Q: How does a minibinder grip a site where greasy methionines, leucines and aromatic rings lie beside arginines and asparagines that need water or polar partners? The target is acetylornithine/succinyldiaminopimelate aminotransferase from Achromobacter.

Target sequence: MAAVGVAVFDALAAPGFMESANARAKQLSEGLLALSAKYGMKGERGMGLLRALVMDRDDGPAIVEAARNLTPNGLLLNAPRGNLLWFMPASNVTAEEIDTMLGQLDGLIESVRKA

Starting binder: SKPLSEEQKNALMMLYFLHNFAKENGVELEPVSVSELERVAGKPNVVYAIKGDIIYFIDENGKVYRFKKSEVDELLEETGIPFDIDKFMKVLSQ

This is the structural model for those sequences.
Amino acid sequence: MAAVGVAVFDALAAPGFMESANARAKQLSEGLLALSAKYGMKGERGMGLLRALVMDRDDGPAIVEAARNLTPNGLLLNAPRGNLLWFMPASNVTAEEIDTMLGQLDGLIESVRKA
Amino acid sequence: SKPLSEEQKNALMMLYFLHNFAKENGVELEPVSVSELERVAGKPNVVYAIKGDIIYFIDENGKVYRFKKSEVDELLEETGIPFDIDKFMKVLSQ
């Protein structure tokens, strides 16, 4: 079965488009690694801006529930396994938005682990 | 040419991340010609195509590669990454 190709010529002509998204992915990765180190977790992994924090406990559902009250848009979409938190910010996410999300995540983890 | 929507730009970026991920995880990226990509897609000026089990993409340097979708799907399942290639392709086709 053949799949249809997609013509997206003008996106490649936009200067800095790919570079910005790669920089934000690196920023997110480094921020998640810092949180992993802070809380004694198991690192992070992912594919570009689609990244997971790998936790040492099954805190995922509690954090996702708490995040729904704080994060207005789908940055924390799912914990498909109890110890994985998946993030998929939009490709035009700003550095400030990433830092805000990481700070909010830090507070959510602390809150859940304090209980 | 018509500018991409923000949703289409996001889909392109996610598919771009996909083939970088495939490369980083040992999926073989076979170089092919732009002519092959255009023939598979049935039109010029494409950046991404799927035909059968083969994914084609053009990188930021204008180089075209192909790799097996089945190998990437297996890798995504093994790593637990919730990525739906077909969903993002549908967005780009709007």

A: It starts by laying its first helix and a later loop against the site. Each mutant edits the best binder so far, the baseline. All structures and binding effects here are computed predictions, not measurements.

Q: Does F17K/Y48K undermine what the baseline does well?

A: Yes, severely: no reliable binding pose is predicted. The binder's Phe17 rests against target Ala21, Met47, Gly48 and Leu49, a nonpolar patch that probably suits lysine poorly. Binder Tyr48 has no steady contact, but losing it could disturb the fold.

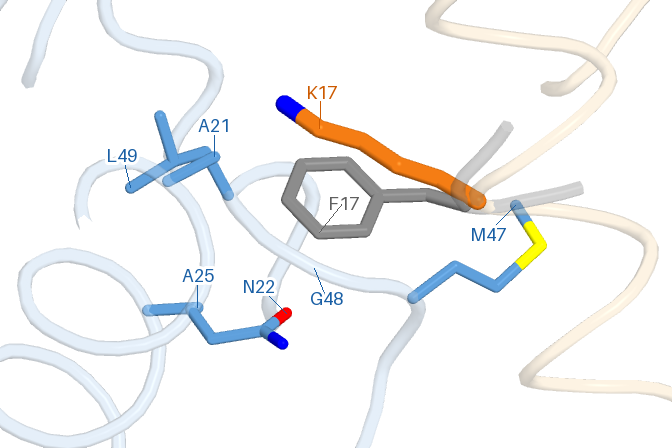
F17K near target Ala21, Met47, Gly48 and Leu49, with the old side chain gray, the new one orange and target residues blue. Here and below, any dashes link polar atoms that lie close in one sampled model; the text goes by what most predictions agree on, which may be fewer bonds.

Q: Any binding benefit from F17Y/F21Y/I50S/I81R?

A: None. It is a major predicted liability, with no credible pose. Binder Phe17, Phe21 and Ile81 all meet target Met47, so hydroxyls and a charge may be unwelcome there. Binder Ile50 hardly reaches the target, and no single edit can be blamed.

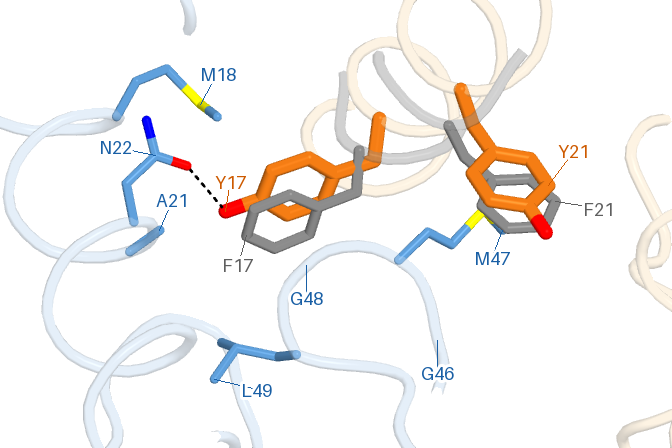
F17Y/F21Y beside target Ala21, Met47 and Leu49.

Q: Is binding better after K51E/I81P, or not?

A: It is predicted to be worse. Binder Pro81 keeps target Leu50 and Trp86 but loses Gly46 and Met47, while binder position 51 still only grazes target Met1. Proline may fit the loop less well, despite gains elsewhere, including a hydrogen bond from binder Tyr16 to target Asn22.

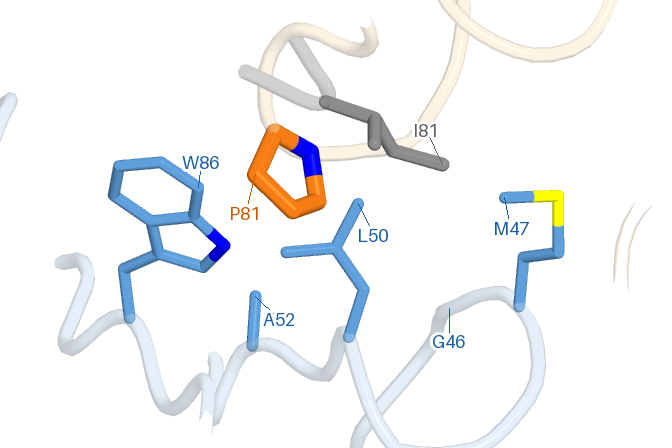
I81P beside target Gly46, Met47, Leu50 and Trp86.

Q: Is F17V/L18Q/F21I/I81L likely to hurt the interaction?

A: Yes, badly, and no dependable pose emerges. All four original binder residues touch target Met47. Removing two rings and making a leucine polar probably leaves too little nonpolar cover there.

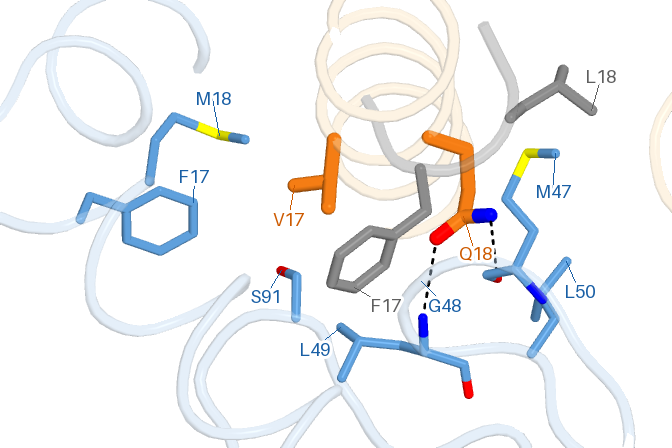
F17V/L18Q near target Met47, Leu49 and Leu50.

Q: Does Y16H/F21W/K51W/T79W undermine the baseline?

A: No, it keeps pace in the prediction. Binder His16 keeps target Met18 and adds Leu12, binder Trp21 stays on target Met47, and binder Trp51 settles against target Met1. Binder Trp79 leans on target Arg45 and retains its backbone hydrogen bond to it. The extra contact brings no net gain.

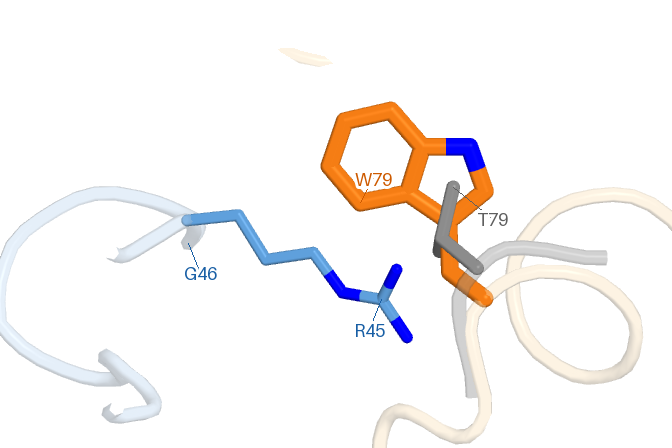
T79W beside target Arg45 and Gly46.

Q: Any benefit from P3E/E6D?

A: No predicted benefit, no harm. Binder position 3 has no steady contact either way. The shorter Asp6 in the binder's first helix loses glutamate's hydrogen bond to target Asn92, suggesting that bond is dispensable.

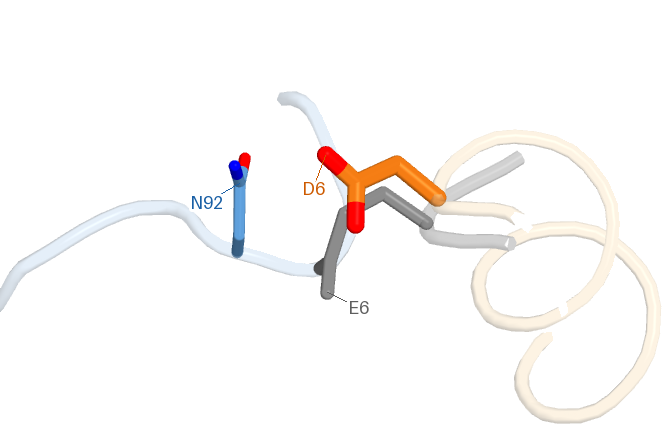
E6D near target Asn92.

Q: Is binding better after L18W/A49R/T79K/L92F?

A: Not better; predicted binding is about unchanged. Binder Trp18 keeps target Met47, binder Arg49 reaches target Met1, and binder Phe92 rests on target Val4 and Val8. Binder Lys79 loses the backbone bond to target Arg45, so gains and losses may cancel.

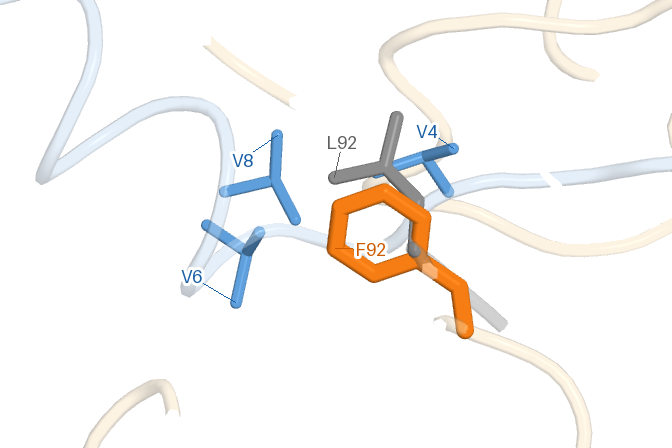
L92F beside target Val4, Val6 and Val8.

Q: Is I58L/G80E likely to hurt the interaction?

A: No, it is predicted to help, and this mutant becomes the baseline. In the binder's loop, Gly80 only brushes target Trp86, whereas Glu80 forms salt bridges with target Arg45 and Arg81. On the binder's second strand, Leu58 trades a faint touch on target Leu12 for packing against Phe9. Charge pairing is a plausible cause, though either edit may contribute.

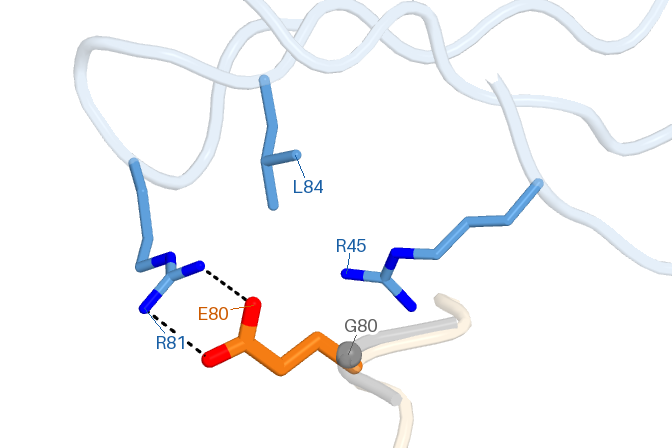
G80E beside target Arg45, Arg81 and Leu84.

Q: Does Y16F/F17W/P44K/I50L undermine that baseline?

A: No, it builds on it in the prediction, and all four edits carry forward. Binder Trp17 keeps target Ala21, Gly48 and Leu49 and adds a hydrogen bond to Asn22. Its indole offers both a broad face and an NH donor, which may explain the gain. Binder Phe16 stays on target Met18, binder Lys44 makes no steady contact, and binder position 50 loses a backbone bond to target Ala2. Binder Ile81 also lets go of target Met47, so that contact seems optional.

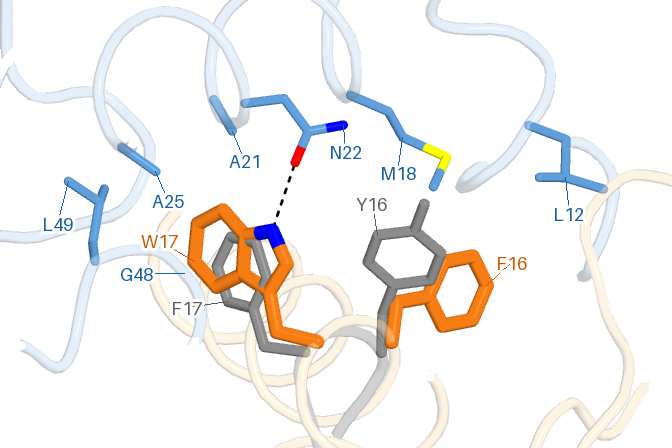
F17W/Y16F near target Met18, Ala21, Asn22 and Leu49.

Q: Any benefit from M14L/V46F?

A: Neither benefit nor harm is predicted. Binder position 14 switches from target Leu50 to Met88, one greasy partner for another. Binder Phe46 sits on target Gly5 just as valine does.

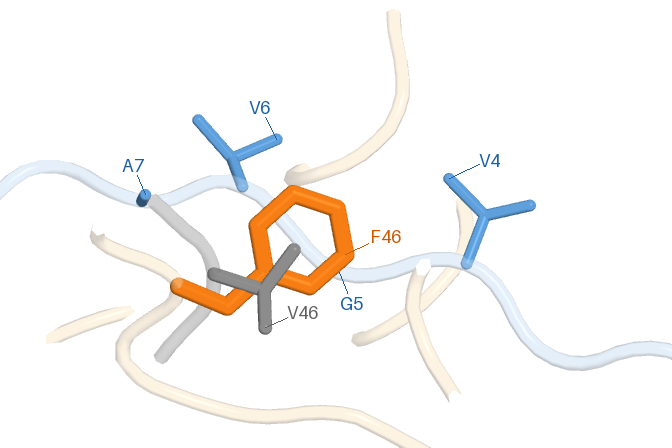
V46F beside target Val4, Gly5 and Val6.

Q: Is binding better after E6P/W17Q, or not?

A: No, the prediction is worse. Binder Gln17 keeps only target Gly48, losing Ala21, Leu49 and the bond to Asn22. Binder Pro6 loses the bond to target Asn92, but Asp6 does so harmlessly. The missing ring is the likelier cause, although proline could also disturb the helix.

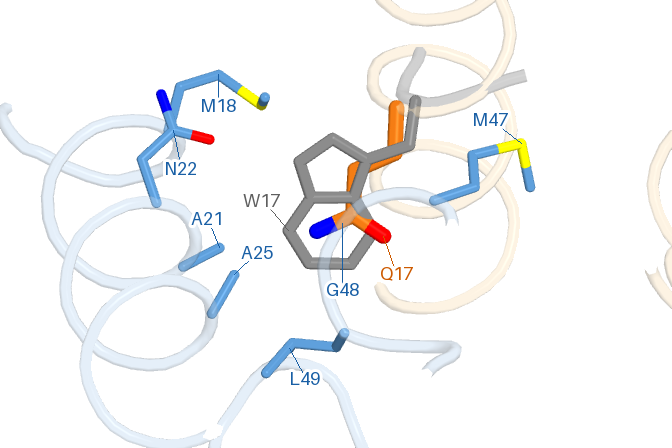
W17Q near target Ala21, Asn22, Gly48 and Leu49.

Q: Is E60R/L76N likely to hurt the interaction?

A: Yes, a large loss is predicted. Binder position 60 goes from grazing target Leu12 to lying against Met18, and binder Asn76 just reaches target Met47. Binder Leu92 loses target Val6, but other contacts appear, so the interface offers no clear explanation. Binder Leu76 may help hold the fold together.

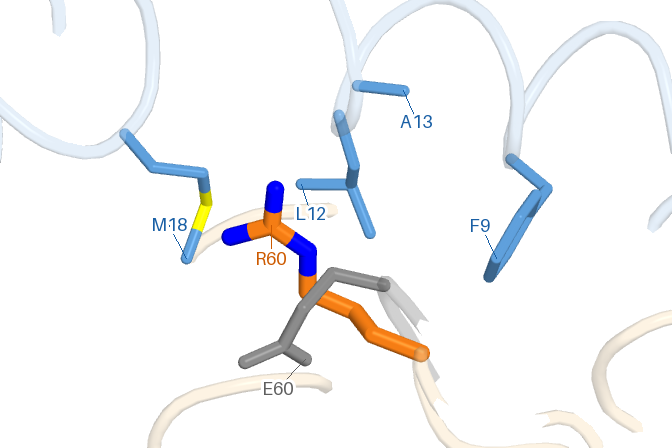
E60R near target Phe9, Leu12 and Met18.

Q: Does W17N/P82K undermine the baseline?

A: Yes, heavily, with no trustworthy pose predicted. Asparagine is probably too small and polar to replace binder Trp17 over target Ala21 and Leu49. Lysine also puts a charge where binder Pro82 meets target Leu50 and Trp86.

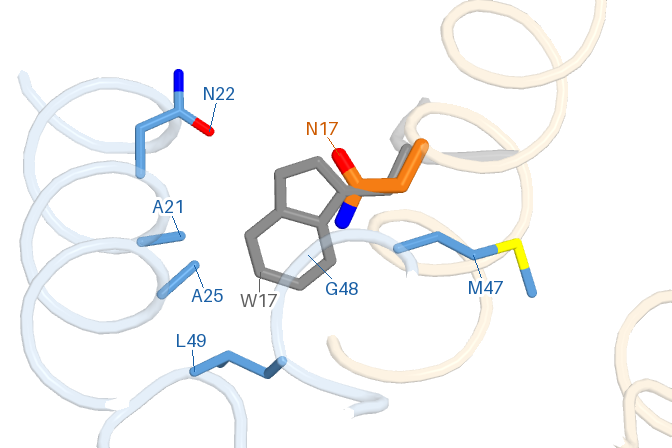
W17N near target Ala21, Asn22 and Leu49.

Q: Any benefit from N10Y/L18M/D59A/S93A?

A: None. It is a large predicted liability. Binder Tyr10 rests on target Met88, giving up asparagine's hydrogen bond to the backbone of target Ser91. Binder Met18 scarcely reaches target Met47, and binder Phe83 loses target Leu50. The two alanines remove only marginal contacts, so positions 10 and 18 are the stronger suspects.

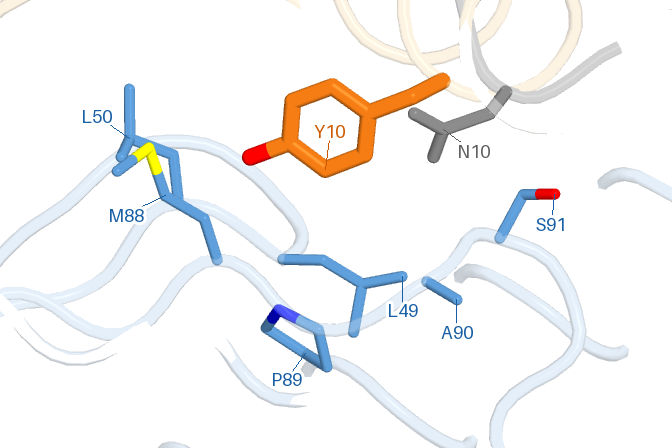
N10Y near target Met88, Ala90 and Ser91.

Q: Is binding better after Y48M/K51D?

A: No, it is predicted to stay about level. Binder position 48 skims target Val4 before and after, and position 51 loses only a faint touch on target Ala2. These strand positions appear peripheral.

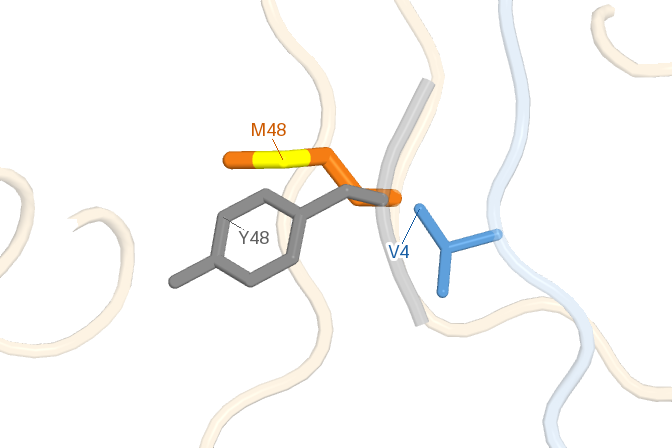
Y48M beside target Val4.

Q: Is E60K/L92Y likely to hurt the interaction?

A: No, the prediction improves, making this the new baseline. Binder Lys60 moves from target Leu12 to skim Ala3 through Val6, while binder Tyr92 leaves target Val6 and just reaches Leu12. The pose shifts, and binder Leu4, Lys9 and Leu12 gain target Leu12, Ala13 and Phe9, respectively. That reseating may be the benefit. It also suggests that positive charge at binder position 60 does not by itself explain the E60R/L76N result.

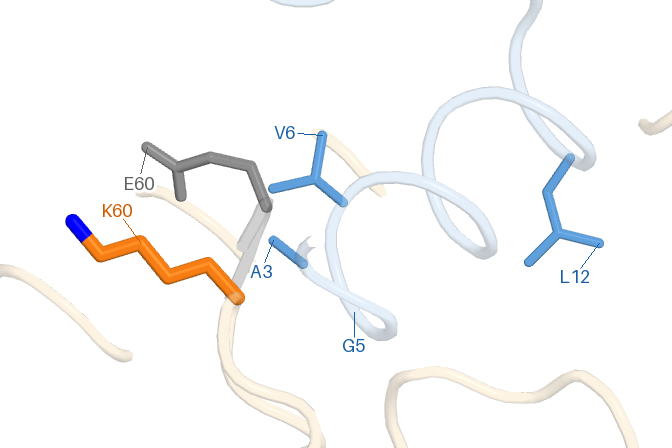
E60K near target Ala3, Gly5, Val6 and Leu12.

Q: Does N10Q/N45Q undermine this baseline?

A: Yes, the predicted loss is large. Binder Gln10 keeps the bond to the backbone of target Ser91 but loses a second hydrogen bond and its snug fit against that residue. Binder Gln45 remains marginal, now near target Gly5 through Ala7. The pose shifts, and binder Lys9, Leu12 and Met14 lose target Ala13, Phe9 and Met88. Either longer side chain might be displacing the helix.

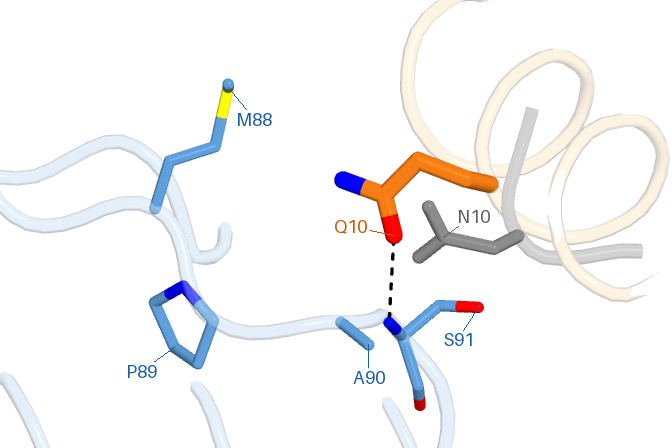
N10Q beside target Met88, Ala90 and Ser91.

Q: Which design is best overall?

A: The one combining I58L/G80E, Y16F/F17W/P44K/I50L and E60K/L92Y. Its predicted binding is far better than the start's, with a confidently modelled interface.

Final binder: SKPLSEEQKNALMMLFWLHNFAKENGVELEPVSVSELERVAGKKNVVYALKGDIIYFLDKNGKVYRFKKSEVDELLEETEIPFDIDKFMKVYSQ

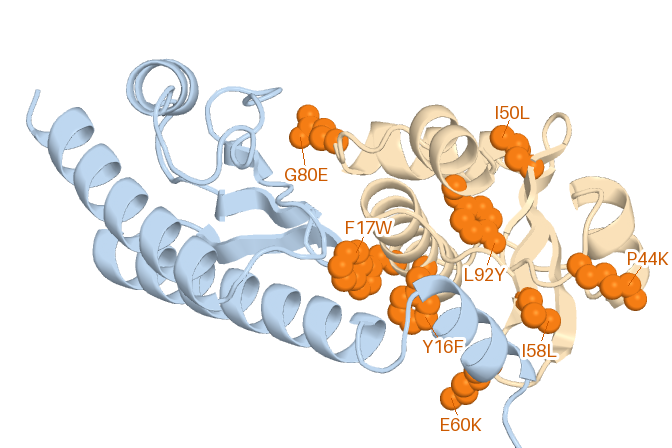
The final complex, with the target pale blue, the binder pale orange and side chains that differ from the start as orange spheres.

Q: What does this target want from a binder?

A: The predictions favor a nonpolar center with well-placed polar partners around it. Binder position 17 suits a large ring, particularly tryptophan, covering target Ala21 and Met47 through Leu49 while bonding to Asn22. Binder Met13 and Phe16 cover target Met18, binder Leu18 and Phe21 cover target Met47, and the binder's Ile81, Pro82 and Phe83 gather on target Leu50 and its neighbors. Binder Leu12 and Leu58 supply greasy contacts along the target's first helix.

Around that center, the predictions favor glutamate at binder position 80 for target Arg45 and Arg81, and asparagine at binder position 10 for target Ser91. They argue against shrinking position 17, lengthening position 10, or putting charges at 17, 81 or 82, while extra bulk at the edges often brings nothing. Because every mutant combines edits, each of these preferences is an inference.